Redesigning a minibinder for the sulfur carrier protein ThiS

The target was the sulfur carrier protein ThiS from Myxococcia.

Target sequence: MAITLNGLPHSLARGTSVAQLLVELQTPDFGAAVELNCTVVRKKDHAATELVAGDVVEIVHFVGGG

Starting binder sequence: SMLEDLARDLVKELGMKARFESKGGSVYAIFSDRISIELFKKDGNLVLHLRIGDKIFQNIVPLSSLATKAEQQIKVKRYARIITYILEQQ

Backbone model:
Amino acid sequence: MAITLNGLPHSLARGTSVAQLLVELQTPDFGAAVELNCTVVRKKDHAATELVAGDVVEIVHFVGGG
Amino acid sequence: SMLEDLARDLVKELGMKARFESKGGSVYAIFSDRISIELFKKDGNLVLHLRIGDKIFQNIVPLSSLATKAEQQIKVKRYARIITYILEQQ
């Protein structure tokens, strides 16, 4: 199934959750903020939120610090 | 410039006070000693860095997705929502 991820087409297996997407992108779940269809998906909801074809996803993620 | 326009529109959408600085191809919106946003272009992409203390959060999108003012305004609103959330989690 196809979604838009950060402005680009992205293919996912059906039934992929937001949490699973972050694993595929190698983005730590603690360091990511996700917006799905103009709504922020809170970290506690990542595993329970299933993506569908045509979803628009924006990710801002931690890249450095300490 | 597009980066300056985006930065000003984003600060307005966030409802926060910032000073702006352009340096080395980057546009900065500086809210405090701890919180700033940097926008720059790299390899055909818009790059956003949100700095909070010693942490950096990043988003990268293709410049081709921002070709019109309408697309730019949509992006500003997306950034404002997600940045507000990140700031609330700190």

All structures and binding effects described here were predicted by computer, and none was measured.

The first mutant, D54N/I56L, was predicted to match the starting binder in affinity. On the binder's fifth strand, L56 did what isoleucine had done, pairing its backbone with target V63 and G64 and resting against V63. In the preceding loop, N54 added a hydrogen bond to the backbone of target G66, to no evident benefit. The starting design remained the running best.

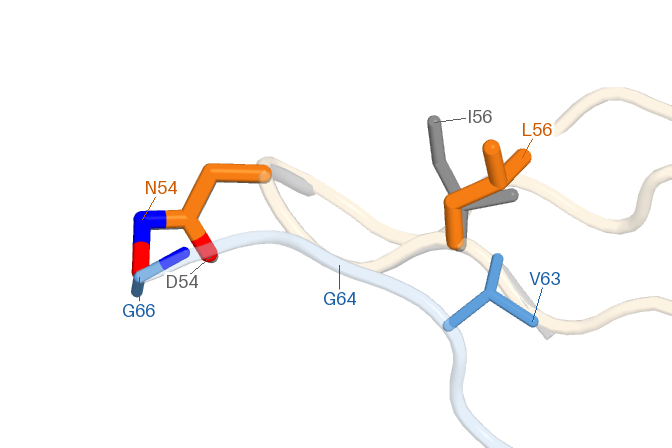
I56L and D54N beside target V63, G64 and G66, with old side chains in gray, new ones in orange and target residues in blue. Here and below, any dashes link polar atoms that lie close in one sampled model; some don't hold up in repeat predictions, and the text doesn't count them.

D54N/Q58E/V61M left the binder's modelled hold looser than that of the running best. On the fifth strand, V61 had leaned on target N6, whereas the longer methionine only grazed target N6 and E58. Binder E58 kept the backbone pairing with target H61, but N54 merely brushed target G65. Poorer packing at either end of the strand may have been the cost.

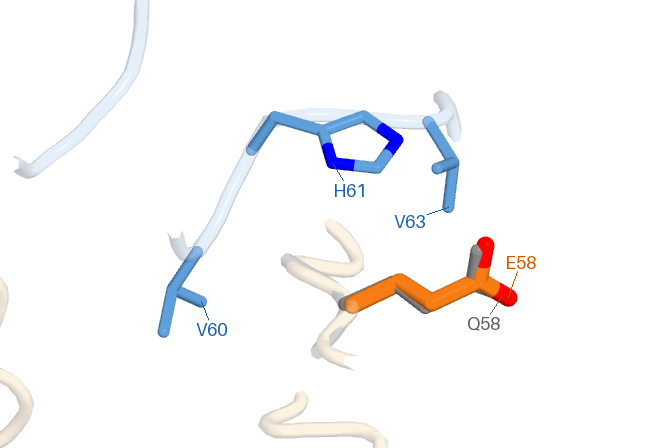
Q58E on the binder, with target V60, H61 and V63.

F57V/R81Q was a strongly affinity-reducing pair in the prediction, and no reliable bound structure emerged. On the fifth strand, F57 had lain against target H61 and F62. On the second helix, R81 had formed a salt bridge with target E35 and a hydrogen bond to the backbone of target C38. Losing either the broad ring or the positive charge could have done the damage.

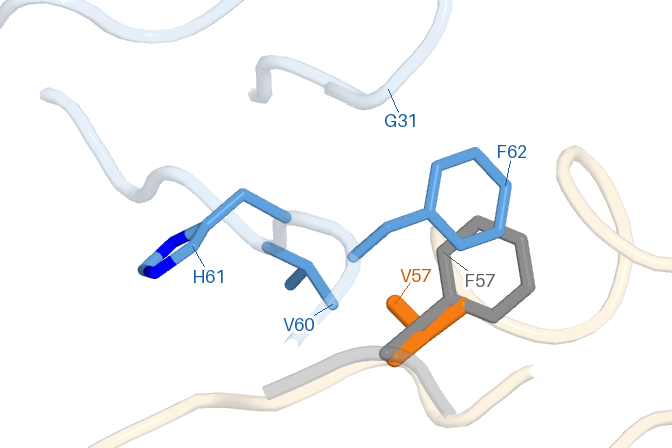
F57V on the binder, with target G31, V60, H61 and F62.

After Q58E/R78L/Y85K, the binder showed a large predicted loss in affinity and could not be placed on the target with confidence. Binder R78 had rested against target E35, while Y85, further along the second helix, had covered target A33, V40 and R42 and hydrogen bonded to the backbone of K43. Leucine beside an acid and lysine beside an arginine both seemed poor matches.

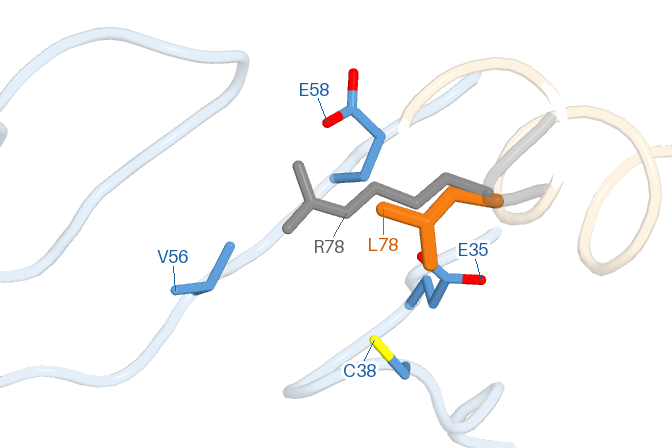
R78L overlaid on the earlier design's pose, with target E35, C38, V56 and E58.

D54N/I56L/K75Q tightened the predicted hold. On the second helix, K75's salt bridge with target E58 became a hydrogen bond from glutamine. Binder N54 paired its backbone with target G66, and L56 kept the existing strand contacts. Since D54N/I56L alone had made no clear difference, K75Q appeared responsible, at least alongside those two. Perhaps a neutral amide was easier to shield from water than a charged lysine. All three changes were carried forward.

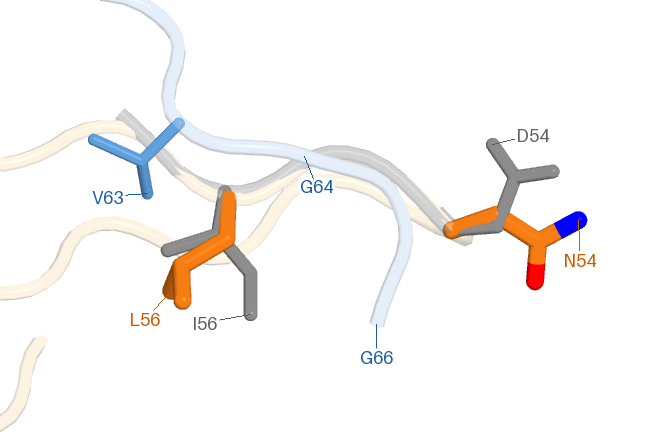
I56L and D54N on the binder, with target V63, G64 and G66.

K55S/I82M/Y85D was computed to reduce affinity sharply against the new running best. Binder S55 still touched target F62, and M82, on the second helix, extended isoleucine's contacts to target A33 and I59. D85 gained a salt bridge with target R42 but gave up tyrosine's contact with A33 and its bond to the K43 backbone. The new charge pair was probably a poor trade for the ring.

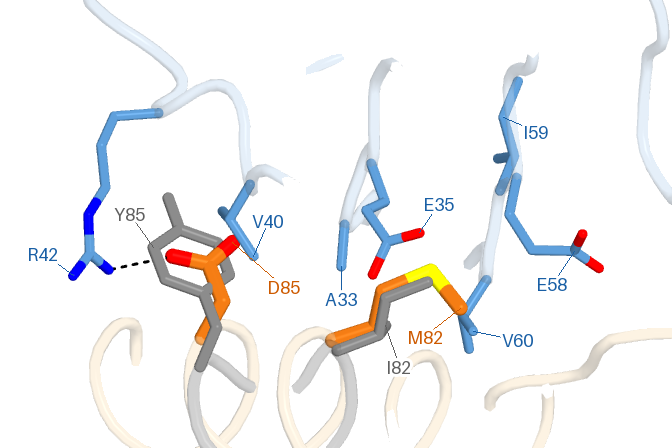
I82M and Y85D among target A33, E35, V40, R42, E58, I59 and V60.

With E4K/D5R/I82T, the binder gained predicted affinity. I82 had pressed against target E35, E58 and V60, while the smaller threonine settled against A33 and V60, possibly relieving an awkward fit beside the acids. Positions 4 and 5, on the binder's first helix, made no lasting contact before or after, although their new positive charges might have attracted those acids from afar. The effects could not be separated, and this mutant became the running best.

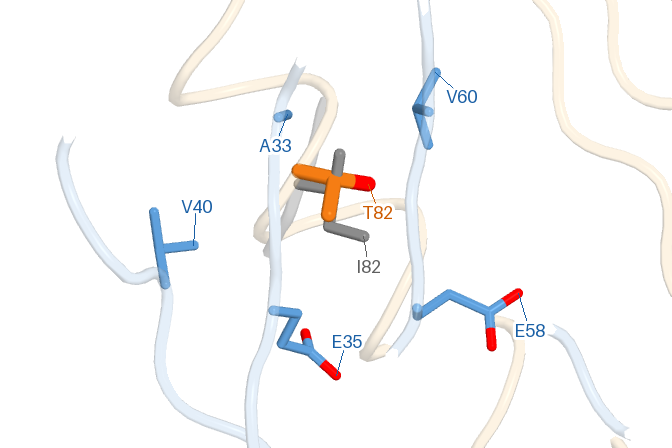
I82T among target A33, E35, V40, E58 and V60.

F57H/Q75H/K77R left the computed grip far looser. Binder H57 still met target H61 and F62 and even added a hydrogen bond to the G31 backbone. H75 touched target E58 without glutamine's hydrogen bond, and R77, like the lysine before it, only skimmed target E35. Binder Q58 also lost a hydrogen bond to target H61. These modest shifts did not fully explain so large a drop.

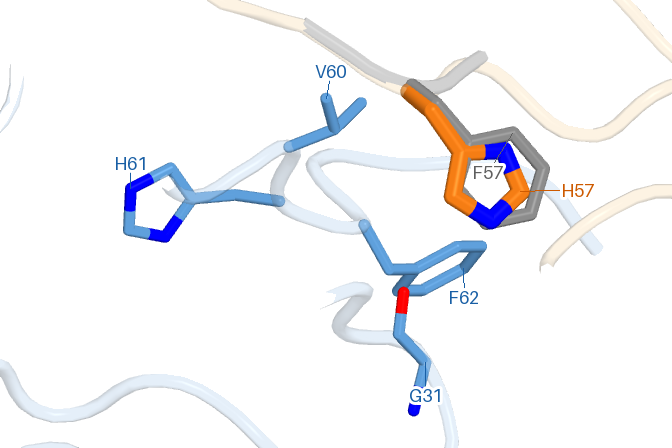
F57H on the binder, with target G31, V60, H61 and F62.

Q58Y/V61Y/I86V was strongly affinity-reducing in the model, which gave no trustworthy complex. Binder Q58 had paired with target H61, V61 had touched target N6, and I86, on the second helix, had covered target A33 and V60. The bulky tyrosines may have crowded the strand, or the shorter valine may have left that nonpolar patch underfilled.

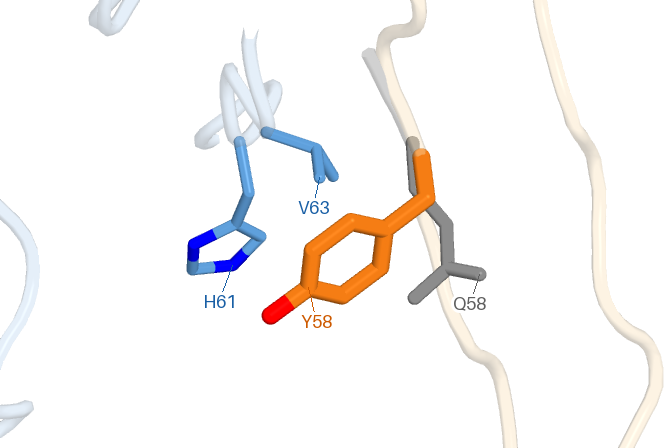
Q58Y on the binder, with target H61 and V63.

After I60L/T82V/Y85E, predicted affinity fell steeply and the binding geometry became uncertain. On the fifth strand, I60 had made only glancing contact with target N6, and valine was close in size to the threonine that had sat against target A33 and V60. That made Y85E the likeliest culprit, since it put a charge where a ring had covered target A33 and V40, but it was not tested alone.

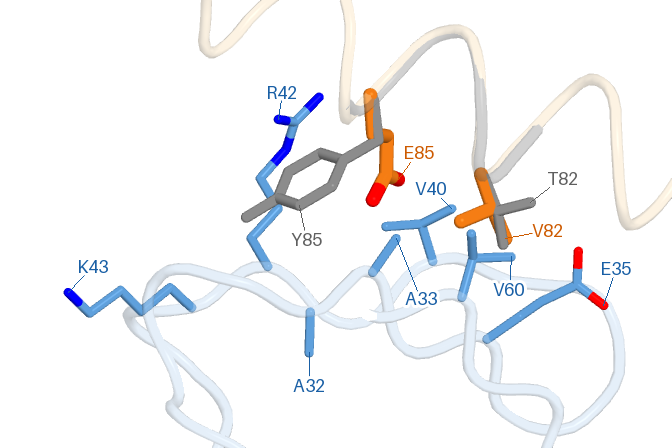
T82V and Y85E overlaid on the earlier design's pose, with target A33, V40, R42, K43 and V60.

P62K/Y85F/I86L loosened the expected hold greatly, leaving no dependable structure to inspect. P62, at the end of the binder's fifth strand, had nestled against target G7 and L8. Phenylalanine kept the ring at 85 but lacked the hydroxyl that presumably bonded to the target's K43 backbone, and leucine at 86 offered a different shape to target A33 and V60. Any of the three could have mattered.

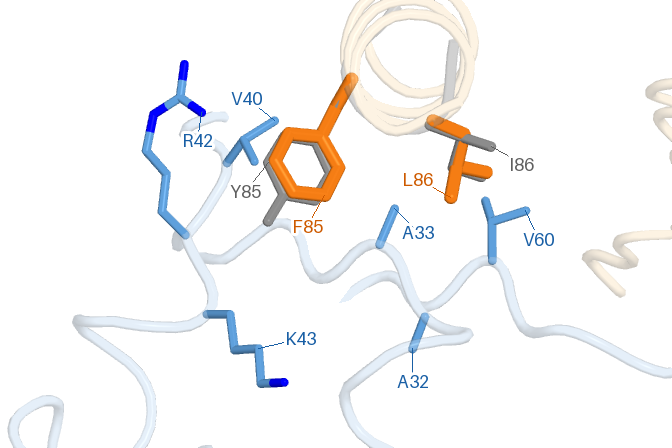
Y85F and I86L among target A32, A33, V40, R42, K43 and V60.

K55L/R81F/Y85E was predicted to cut affinity severely, and the binder found no convincing position. K55 had lain against target F62 at the start of the fifth strand. The helix changes looked more disruptive: phenylalanine could not reproduce R81's salt bridge with target E35, and glutamate again removed the ring that had spanned target A33, V40 and R42.

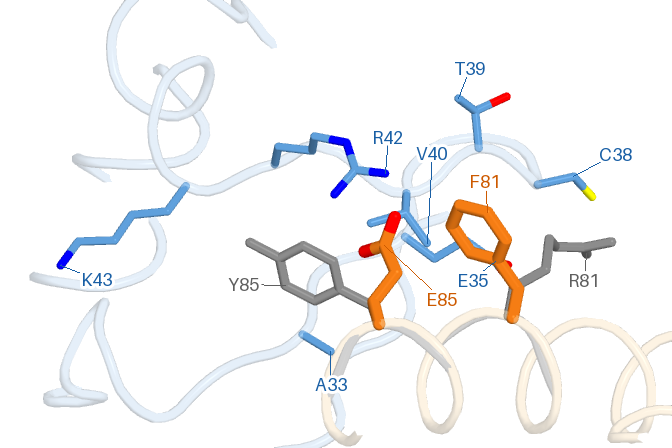
R81F and Y85E overlaid on the earlier design's pose, with target A33, E35, C38, V40, R42 and K43.

Following F57E/Q75M/E88G, the binder showed a large loss in computed affinity, with no well-defined complex. Glutamate put a charge where F57 had met the rings of target H61 and F62, and methionine lacked the amide that had bonded to target E58. Glycine removed binder E88's salt bridge with target R42 and may also have destabilized the second helix.

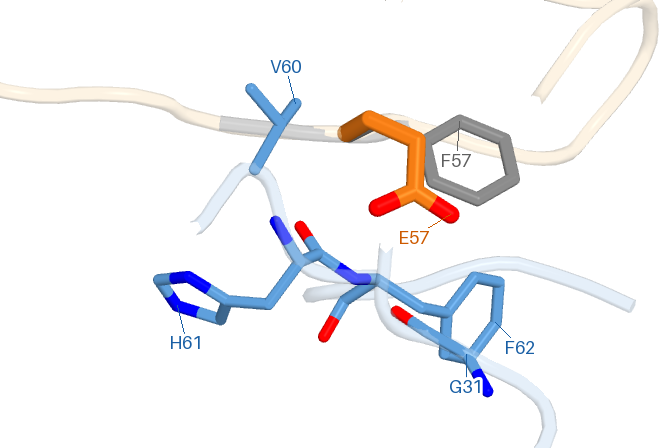
F57E overlaid on the earlier design's pose, with target G31, V60, H61 and F62.

H49N/I74E made the modelled hold tighter than that of the running best. Neither position 49, on the binder's fourth strand, nor position 74, on its second helix, touched the target consistently before or after. Binder Q58 actually lost a hydrogen bond to target H61, so the contacts did not explain the gain. An effect on the binder's own fold was possible. Both changes were carried forward.

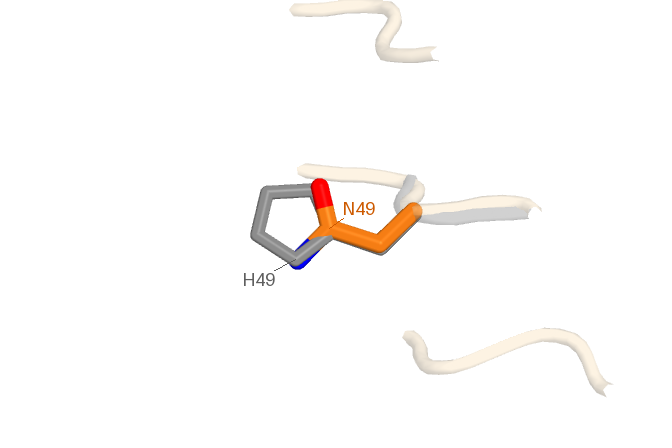
H49N on the binder, with no target residue near enough to be drawn.

K55Y/P62M was a strongly affinity-reducing pair in the prediction, which yielded no credible arrangement of the two proteins. Binder K55 had rested on target F62 and G66, and P62 on target G7 and L8. As with P62K, a flexible side chain replaced a compact, rigid ring, suggesting that proline helped shape this end of the strand. The bulk of Y55 could also have interfered.

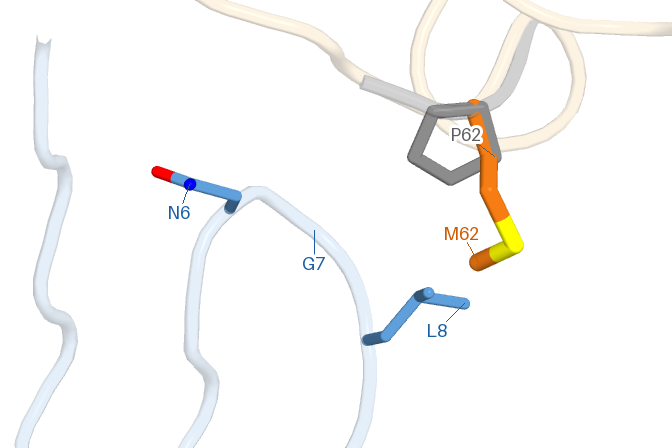
P62M overlaid on the earlier design's pose, with target N6, G7 and L8.

After L56I/Q75Y/T82I, predicted affinity dropped far below that of the running best. Binder I56 preserved the pairing with target V63 and G64, but Y75 made no steady contact, and I82 again lay against target E35, E58 and V60. Binder Y79 picked up a hydrogen bond to target E58, while N59 lost its own, along with its contact with target V60. Added bulk at 75 and 82 may have disturbed the polar network around that glutamate.

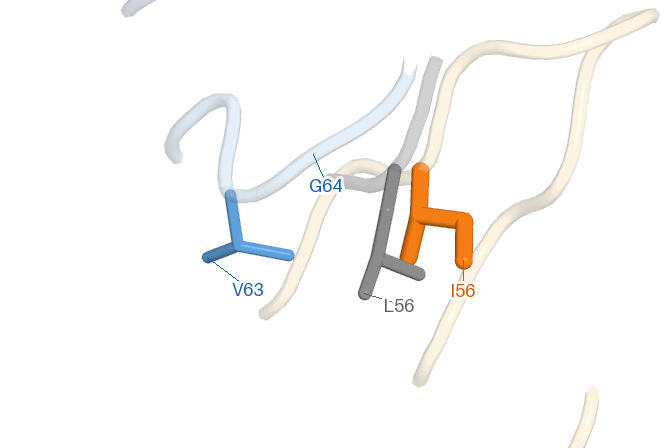
L56I on the binder, with target V63 and G64.

The best design overall was the one produced by H49N/I74E. It carried E4K/D5R/H49N/D54N/I56L/I74E/K75Q/I82T and was predicted to bind far better than the starting binder, through a confidently modelled interface.

Final binder sequence: SMLKRLARDLVKELGMKARFESKGGSVYAIFSDRISIELFKKDGNLVLNLRIGNKLFQNIVPLSSLATKAEQQEQVKRYARTITYILEQQ

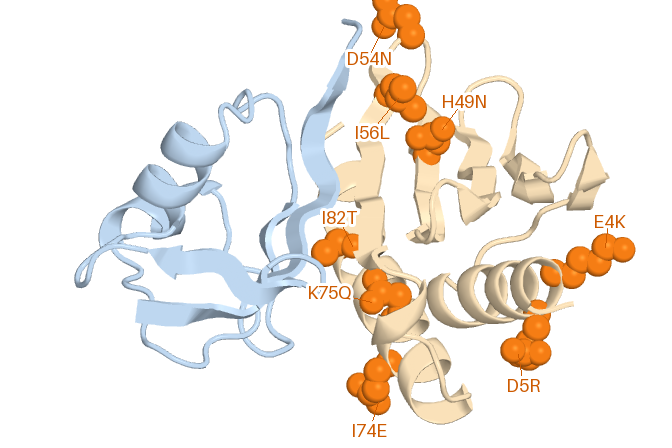
The final complex, with the target in pale blue, the binder in pale orange and side chains that differ from the start as orange spheres.

For this target, the predictions favored a strand and a helix working together. The binder's fifth strand paired its backbone with target H61, V63 and G64 through positions 56 and 58, and either leucine or isoleucine served at 56. The preferred side chains were phenylalanine at 57 against target H61 and F62, glutamine at 58, and compact valine and proline at 61 and 62 against target N6, G7 and L8. Binder N59, never varied, hydrogen bonded to target N6, E58 and I59.

On the second helix, the predictions favored a neutral amide at 75 for target E58, arginines at 78 and 81 near target E35, a small threonine at 82 and a nonpolar isoleucine at 86 over target A33 and V60, and tyrosine at 85 reaching across target V40 and R42 to the K43 backbone. They argued against replacing F57, P62, R81 or Y85, or putting a ring at 75, since every such mutant fared far worse, though always with other changes present. A salt bridge alone was a poor guide to predicted affinity: one mutant improved while giving one up, and another fell sharply despite new ones.